The target is a bacterial protein containing a polymerase beta nucleotidyltransferase domain. Its binding site spans a helix with exposed aromatic and basic side chains, a cluster of aspartates, and a lysine-bearing loop leading into another helix.

Target sequence: MNYIADKIKHELGKRNIPVLKLILFGSRARGDERADSDWDILAVTGRTVEWKEKREIWFELSSALSEQGLSVDIMIKSDEEFSRDSSDKGKVSYYSCKEGVML

Starting binder, a helical minibinder of 74 residues: MRRSRRRRRRRMRFRRAFKGIFLELLRFIAELREENGEDNEELDILEEILFRAYEFVWERFYYYWKNGKFEKLV

Every structure and binding outcome here is computed rather than measured. Each design is compared with the baseline, the best binder so far, and only improvements are carried forward.

Under Tyr54→Arg/Arg60→Tyr, predicted affinity holds steady. Arg54 turns a hydrogen bond with target Asp73 into a salt bridge, while Tyr60 gives up the bridge to target Asp88 and hydrogen-bonds to Lys91. Gains and losses may cancel.

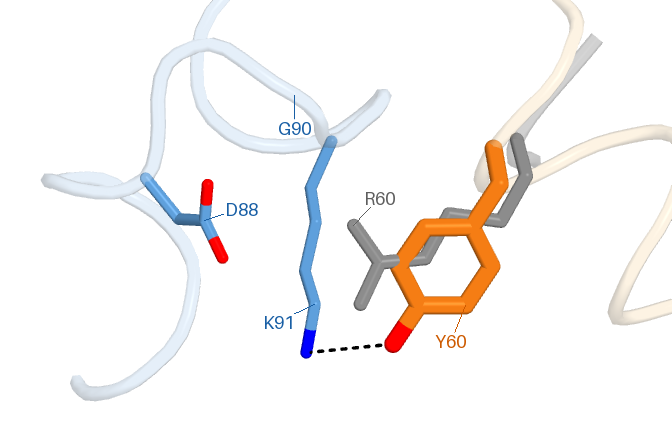
Arg60→Tyr beside target Asp88 and Lys91, with the old side chain gray, the new one orange and target residues blue. These views use one predicted model apiece and draw its polar contacts as dashes; some don't hold up in repeat predictions, and the text doesn't count them.

Modeled affinity after Leu23→Phe/Arg27→Lys stands level with the baseline's. Phe23 reaches beyond target Trp58 to Phe59, Ser62 and Ser63, and Lys27 rests on target Phe59 as arginine does. The wider contact brings no evident benefit.

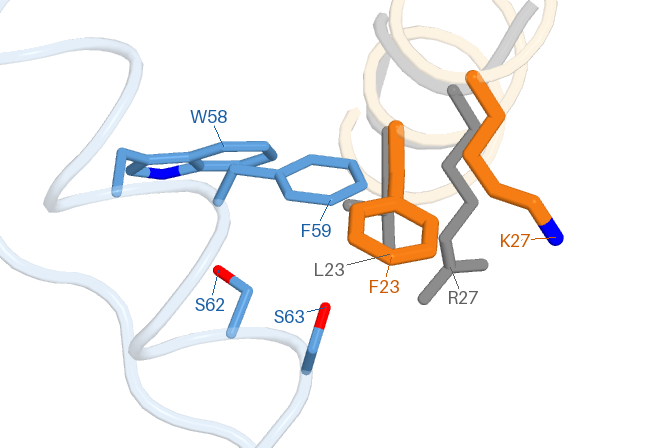
Leu23→Phe/Arg27→Lys with target Trp58, Phe59, Ser62 and Ser63.

Asp44→Ile produces tighter predicted binding and becomes the baseline. A salt bridge to target Lys52 disappears, and isoleucine only grazes that lysine and Trp51. Binder Phe51 gains contact with target Trp51, so a less polar neighborhood may help, but the contacts offer no clear explanation.

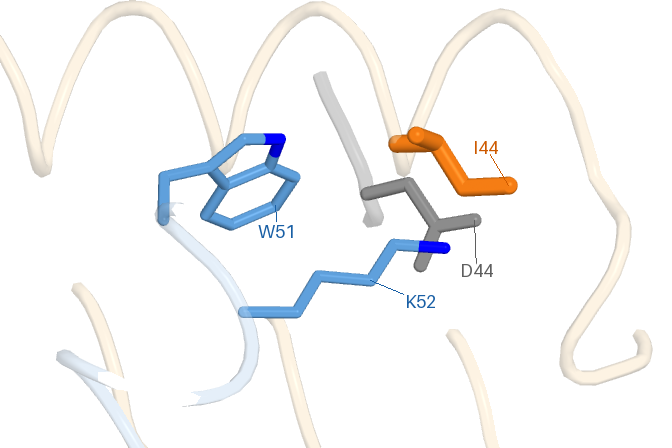
Asp44→Ile near target Trp51 and Lys52.

Modeled next is Arg15→Lys/Glu59→Asp, which appears to leave binding unaffected. Lys15 keeps salt bridges to target Asp38 and Asp40 but loses Asp73. Asp59 still pairs with target Lys77 and adds a bridge to Lys91. Preserving both charges probably makes the shorter side chains tolerable.

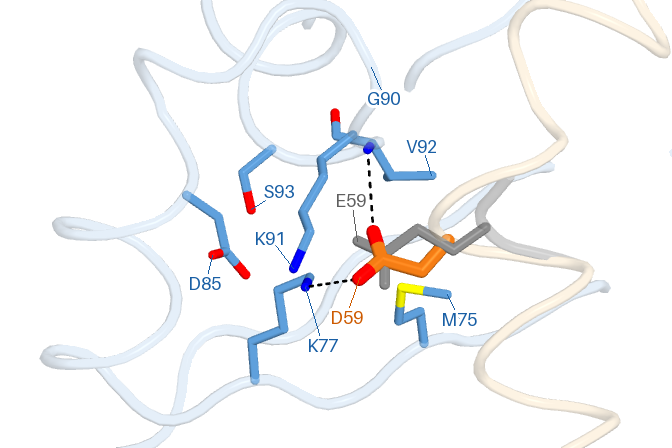
Glu59→Asp among target Met75, Lys77, Lys91 and Val92.

For Glu55→Gly/Glu59→Tyr, the computed verdict is strongly destabilizing for binding. The edits remove the acids paired with target Lys54 and Lys77, and the binder can no longer be placed reliably. Glycine may also weaken the helix, so either edit could be responsible.

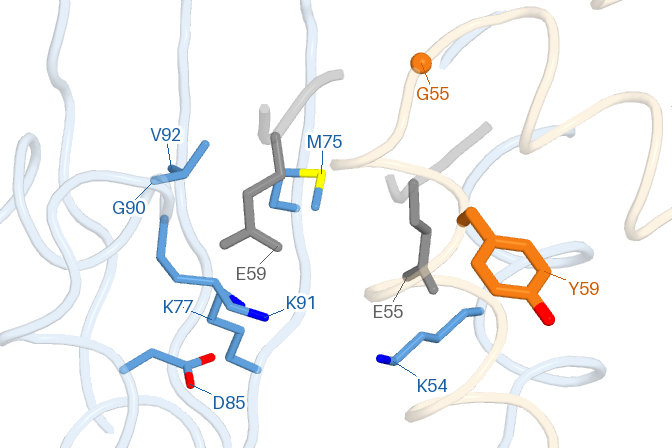
Glu55→Gly/Glu59→Tyr laid onto the baseline's pose, near target Lys54, Lys77 and Lys91.

Judged against the baseline, the Leu26→Phe design's predicted hold is neither firmer nor looser. The ring keeps leucine's contacts with target Trp58 and Phe59 and adds Arg55. Elsewhere, binder Glu55 loses its bridge to target Lys54, possibly offsetting the gain.

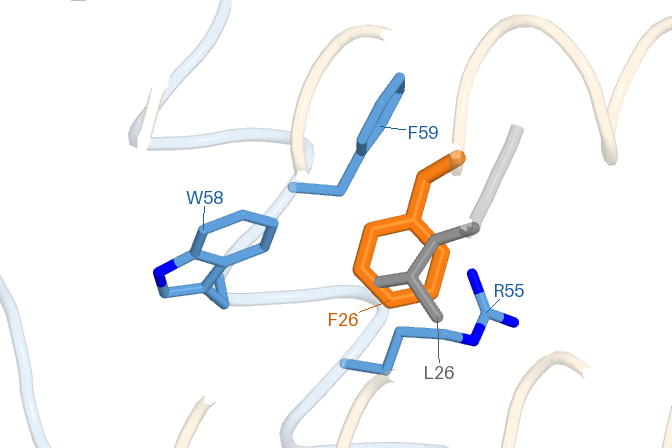
Leu26→Phe against target Arg55, Trp58 and Phe59.

Under Phe51→Leu/Tyr54→Trp, predicted affinity goes down. In the baseline, Phe51 lies against target Trp51, Lys54 and Arg55, while Tyr54 touches and hydrogen-bonds to target Trp58. Shrinking one and enlarging the other may spoil that fit, though the new arrangement is uncertain.

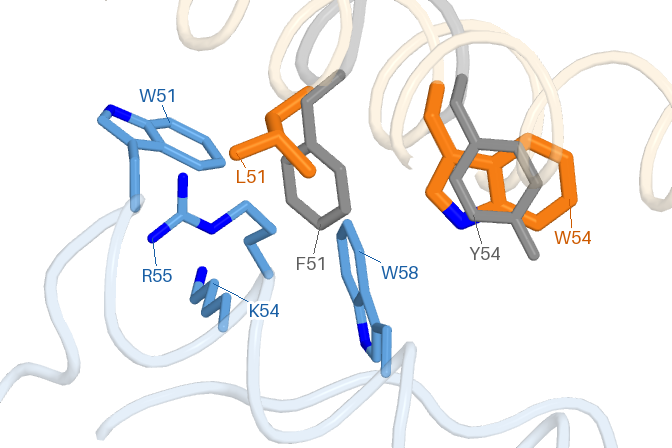
Phe51→Leu/Tyr54→Trp with target Trp51, Lys54, Arg55 and Trp58.

Computed affinity after Leu23→Glu/Arg33→Pro stands below the baseline's, with no dependable bound geometry. Glutamate puts a charge where leucine covers target Trp58 and Phe59, and proline may disrupt the first helix. Either could outweigh removing Arg33's repulsion with target Lys52 and Arg55.

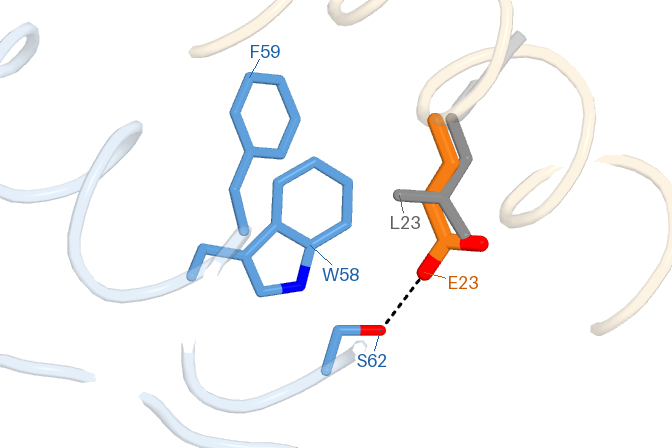
Leu23→Glu near target Trp58, Phe59 and Ser62.

Arg16→Lys/Arg60→His produces equivalent predicted binding. Lys16 preserves the hydrogen bond to the backbone of target Asp36. His60 stays against target Lys91 but lets go of Asp88 and Gly90, again suggesting that Arg60's salt bridge is dispensable.

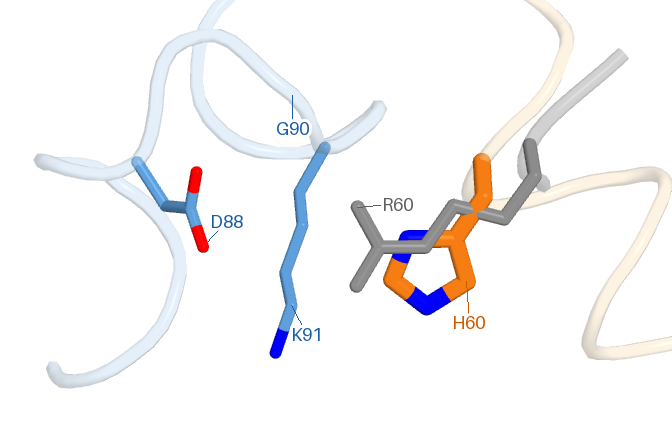
Arg60→His beside target Asp88, Gly90 and Lys91.

When Glu47→Trp is modeled, it appears to impair binding severely. Glutamate lies against target Trp51 and forms a salt bridge with Arg55, whereas tryptophan yields no trustworthy placement. This lone edit shows that the position is sensitive, probably to lost charge, added bulk or both.

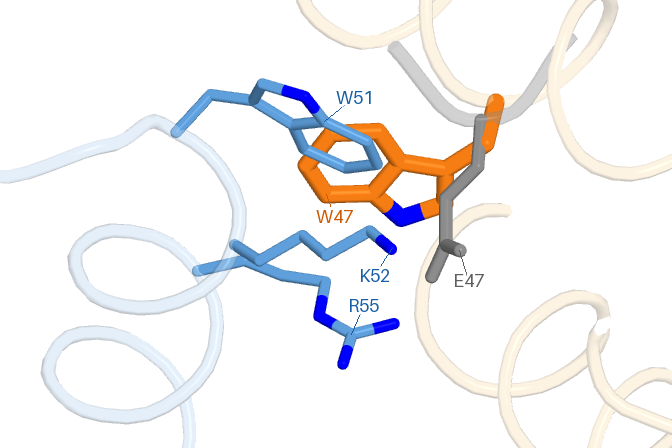
Glu47→Trp laid onto the baseline's pose, beside target Trp51, Lys52 and Arg55.

For Leu23→Gln/Glu47→Asn, the predicted verdict is destabilizing for binding. Glutamine brings a polar amide to the position facing target Trp58 and Phe59, and asparagine cannot form the salt bridge to target Arg55. Both are plausible costs, but the new contacts are unresolved.

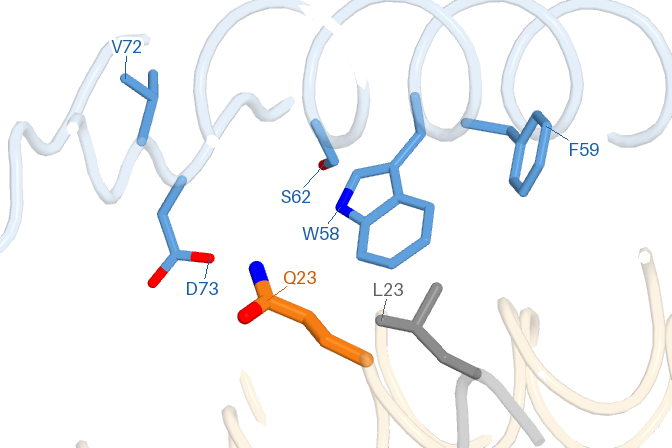
Leu23→Gln near target Trp58, Phe59 and Ser62.

Against the baseline, the Arg33→Tyr/Lys66→Arg design's modeled hold is firmer, and both edits are kept. Tyr33 makes no lasting target contact, but it removes a positive charge near target Lys52 and Arg55. Arg66 retains the bridge to target Glu99 and adds packing against Tyr95 and Arg30, despite the latter's like charge. Reduced repulsion and broader packing could each contribute.

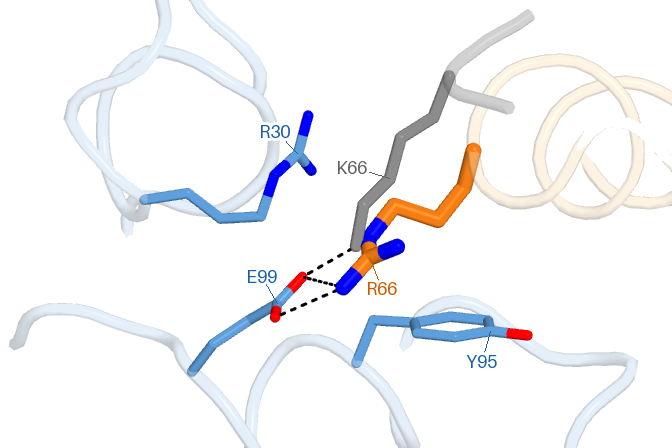
Lys66→Arg among target Arg30, Tyr95 and Glu99.

Under Arg16→Asn/Arg66→Trp, expected affinity drops sharply. The baseline's arginines pair with target Asp38 and Glu99, respectively, and neither replacement is charged. Losing both anchors may explain why the binder finds no well-defined position.

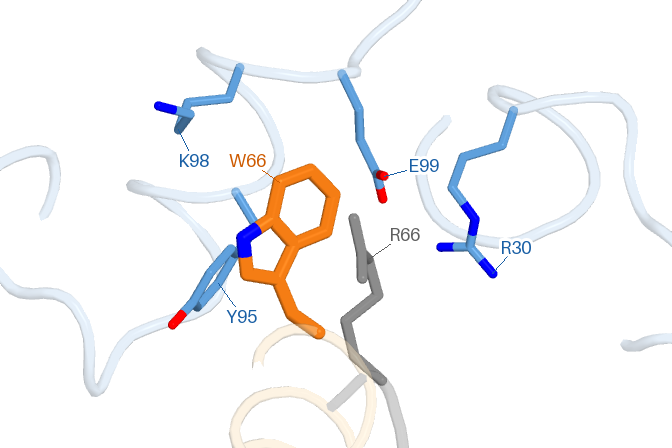
Arg66→Trp with target Arg30, Tyr95, Lys98 and Glu99.

Predicted affinity after Leu23→Met/Glu47→Asp stands above the baseline's, so this pair carries forward. Met23 keeps contact with target Trp58 and Phe59 and extends to Ser62 and Ser63. Asp47 retains the bridge to target Arg55 and also nestles against it. Unlike the earlier amides, these edits preserve nonpolar character at 23 and negative charge at 47. Phenylalanine at 23 reaches the same serines without benefit, so reach alone is an unlikely explanation.

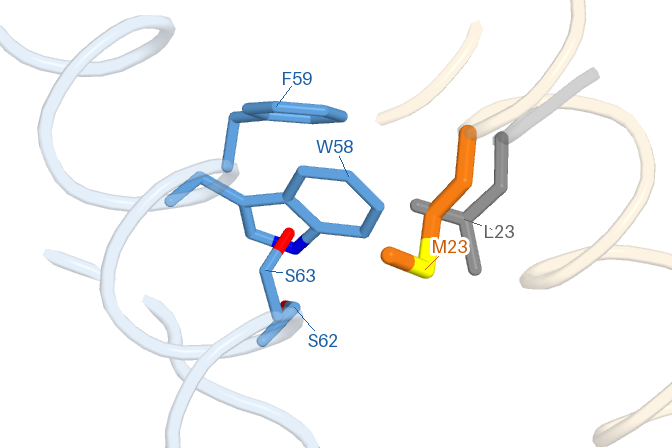
Leu23→Met against target Trp58, Phe59, Ser62 and Ser63.

Arg15→Thr/Glu59→Asn produces much looser computed binding. Thr15 loses arginine's bridges to target Asp38, Asp40 and Asp73. Asn59 still touches target Lys91 but loses the Lys77 bridge and the hydrogen bond to Val92's backbone. Since lysine and aspartate are tolerated at these same positions, charge probably matters at one or both.

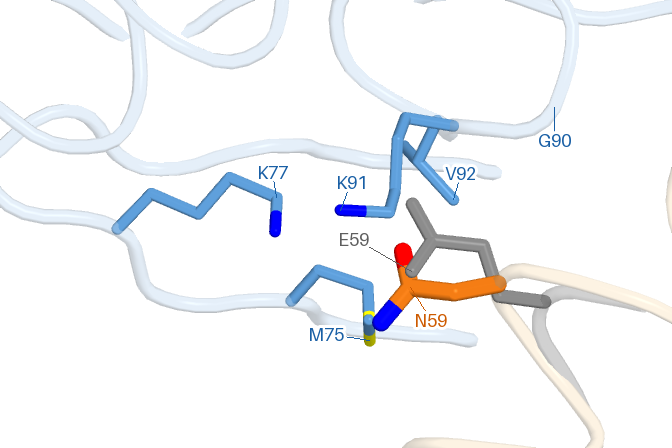
Glu59→Asn near target Met75, Lys77, Lys91 and Val92.

Modeled here is Leu26→Phe/Glu48→Lys, which appears to enhance binding and is kept. Phe26 meets target Arg55, Trp58 and Phe59, just as leucine does. Lys48 stays against target Trp51 without glutamate's hydrogen bond. Elsewhere, binder Lys19 and Trp58 gain hydrogen bonds to target Ser62 and Asp73, respectively. Leu26→Phe alone is neutral on an earlier baseline, so the gain may come from Lys48, the combination or the changed background.

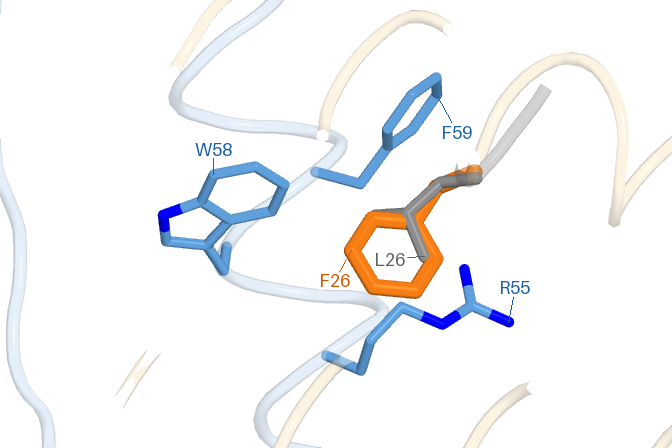
Leu26→Phe beside target Arg55, Trp58 and Phe59.

That design is the best overall and is predicted to bind far better than the start. It carries Leu23→Met/Leu26→Phe/Arg33→Tyr/Asp44→Ile/Glu47→Asp/Glu48→Lys/Lys66→Arg.

Final sequence: MRRSRRRRRRRMRFRRAFKGIFMELFRFIAELYEENGEDNEELIILDKILFRAYEFVWERFYYYWRNGKFEKLV

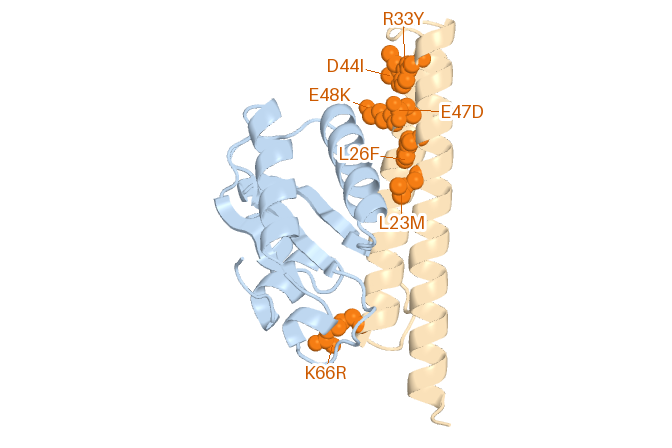
The final complex, with the target pale blue, the binder pale orange and side chains that differ from the start as orange spheres.

The predictions favor a binder that covers the target's exposed aromatics and matches the charges around them. That means nonpolar side chains at binder positions 23 and 26, together with Phe51 and Tyr54, around target Trp58 and Phe59, plus isoleucine at 44 beside target Trp51. Binder Trp58 and Tyr62 cover target Phe25, though no edit tests them.

The favored charges are positive at binder positions 15 and 16 for the aspartate cluster, positive at 66 for target Glu99, and negative at 47 and 59 for target Arg55 and Lys77. Most of this evidence comes from paired edits, and position 60 looks comparatively permissive. The predictions argue against neutralizing those salt bridges, putting tryptophan at 47 or a polar residue at 23, and introducing glycine or proline into the helices. They also lean toward an uncharged residue at 33, next to the target's basic patch.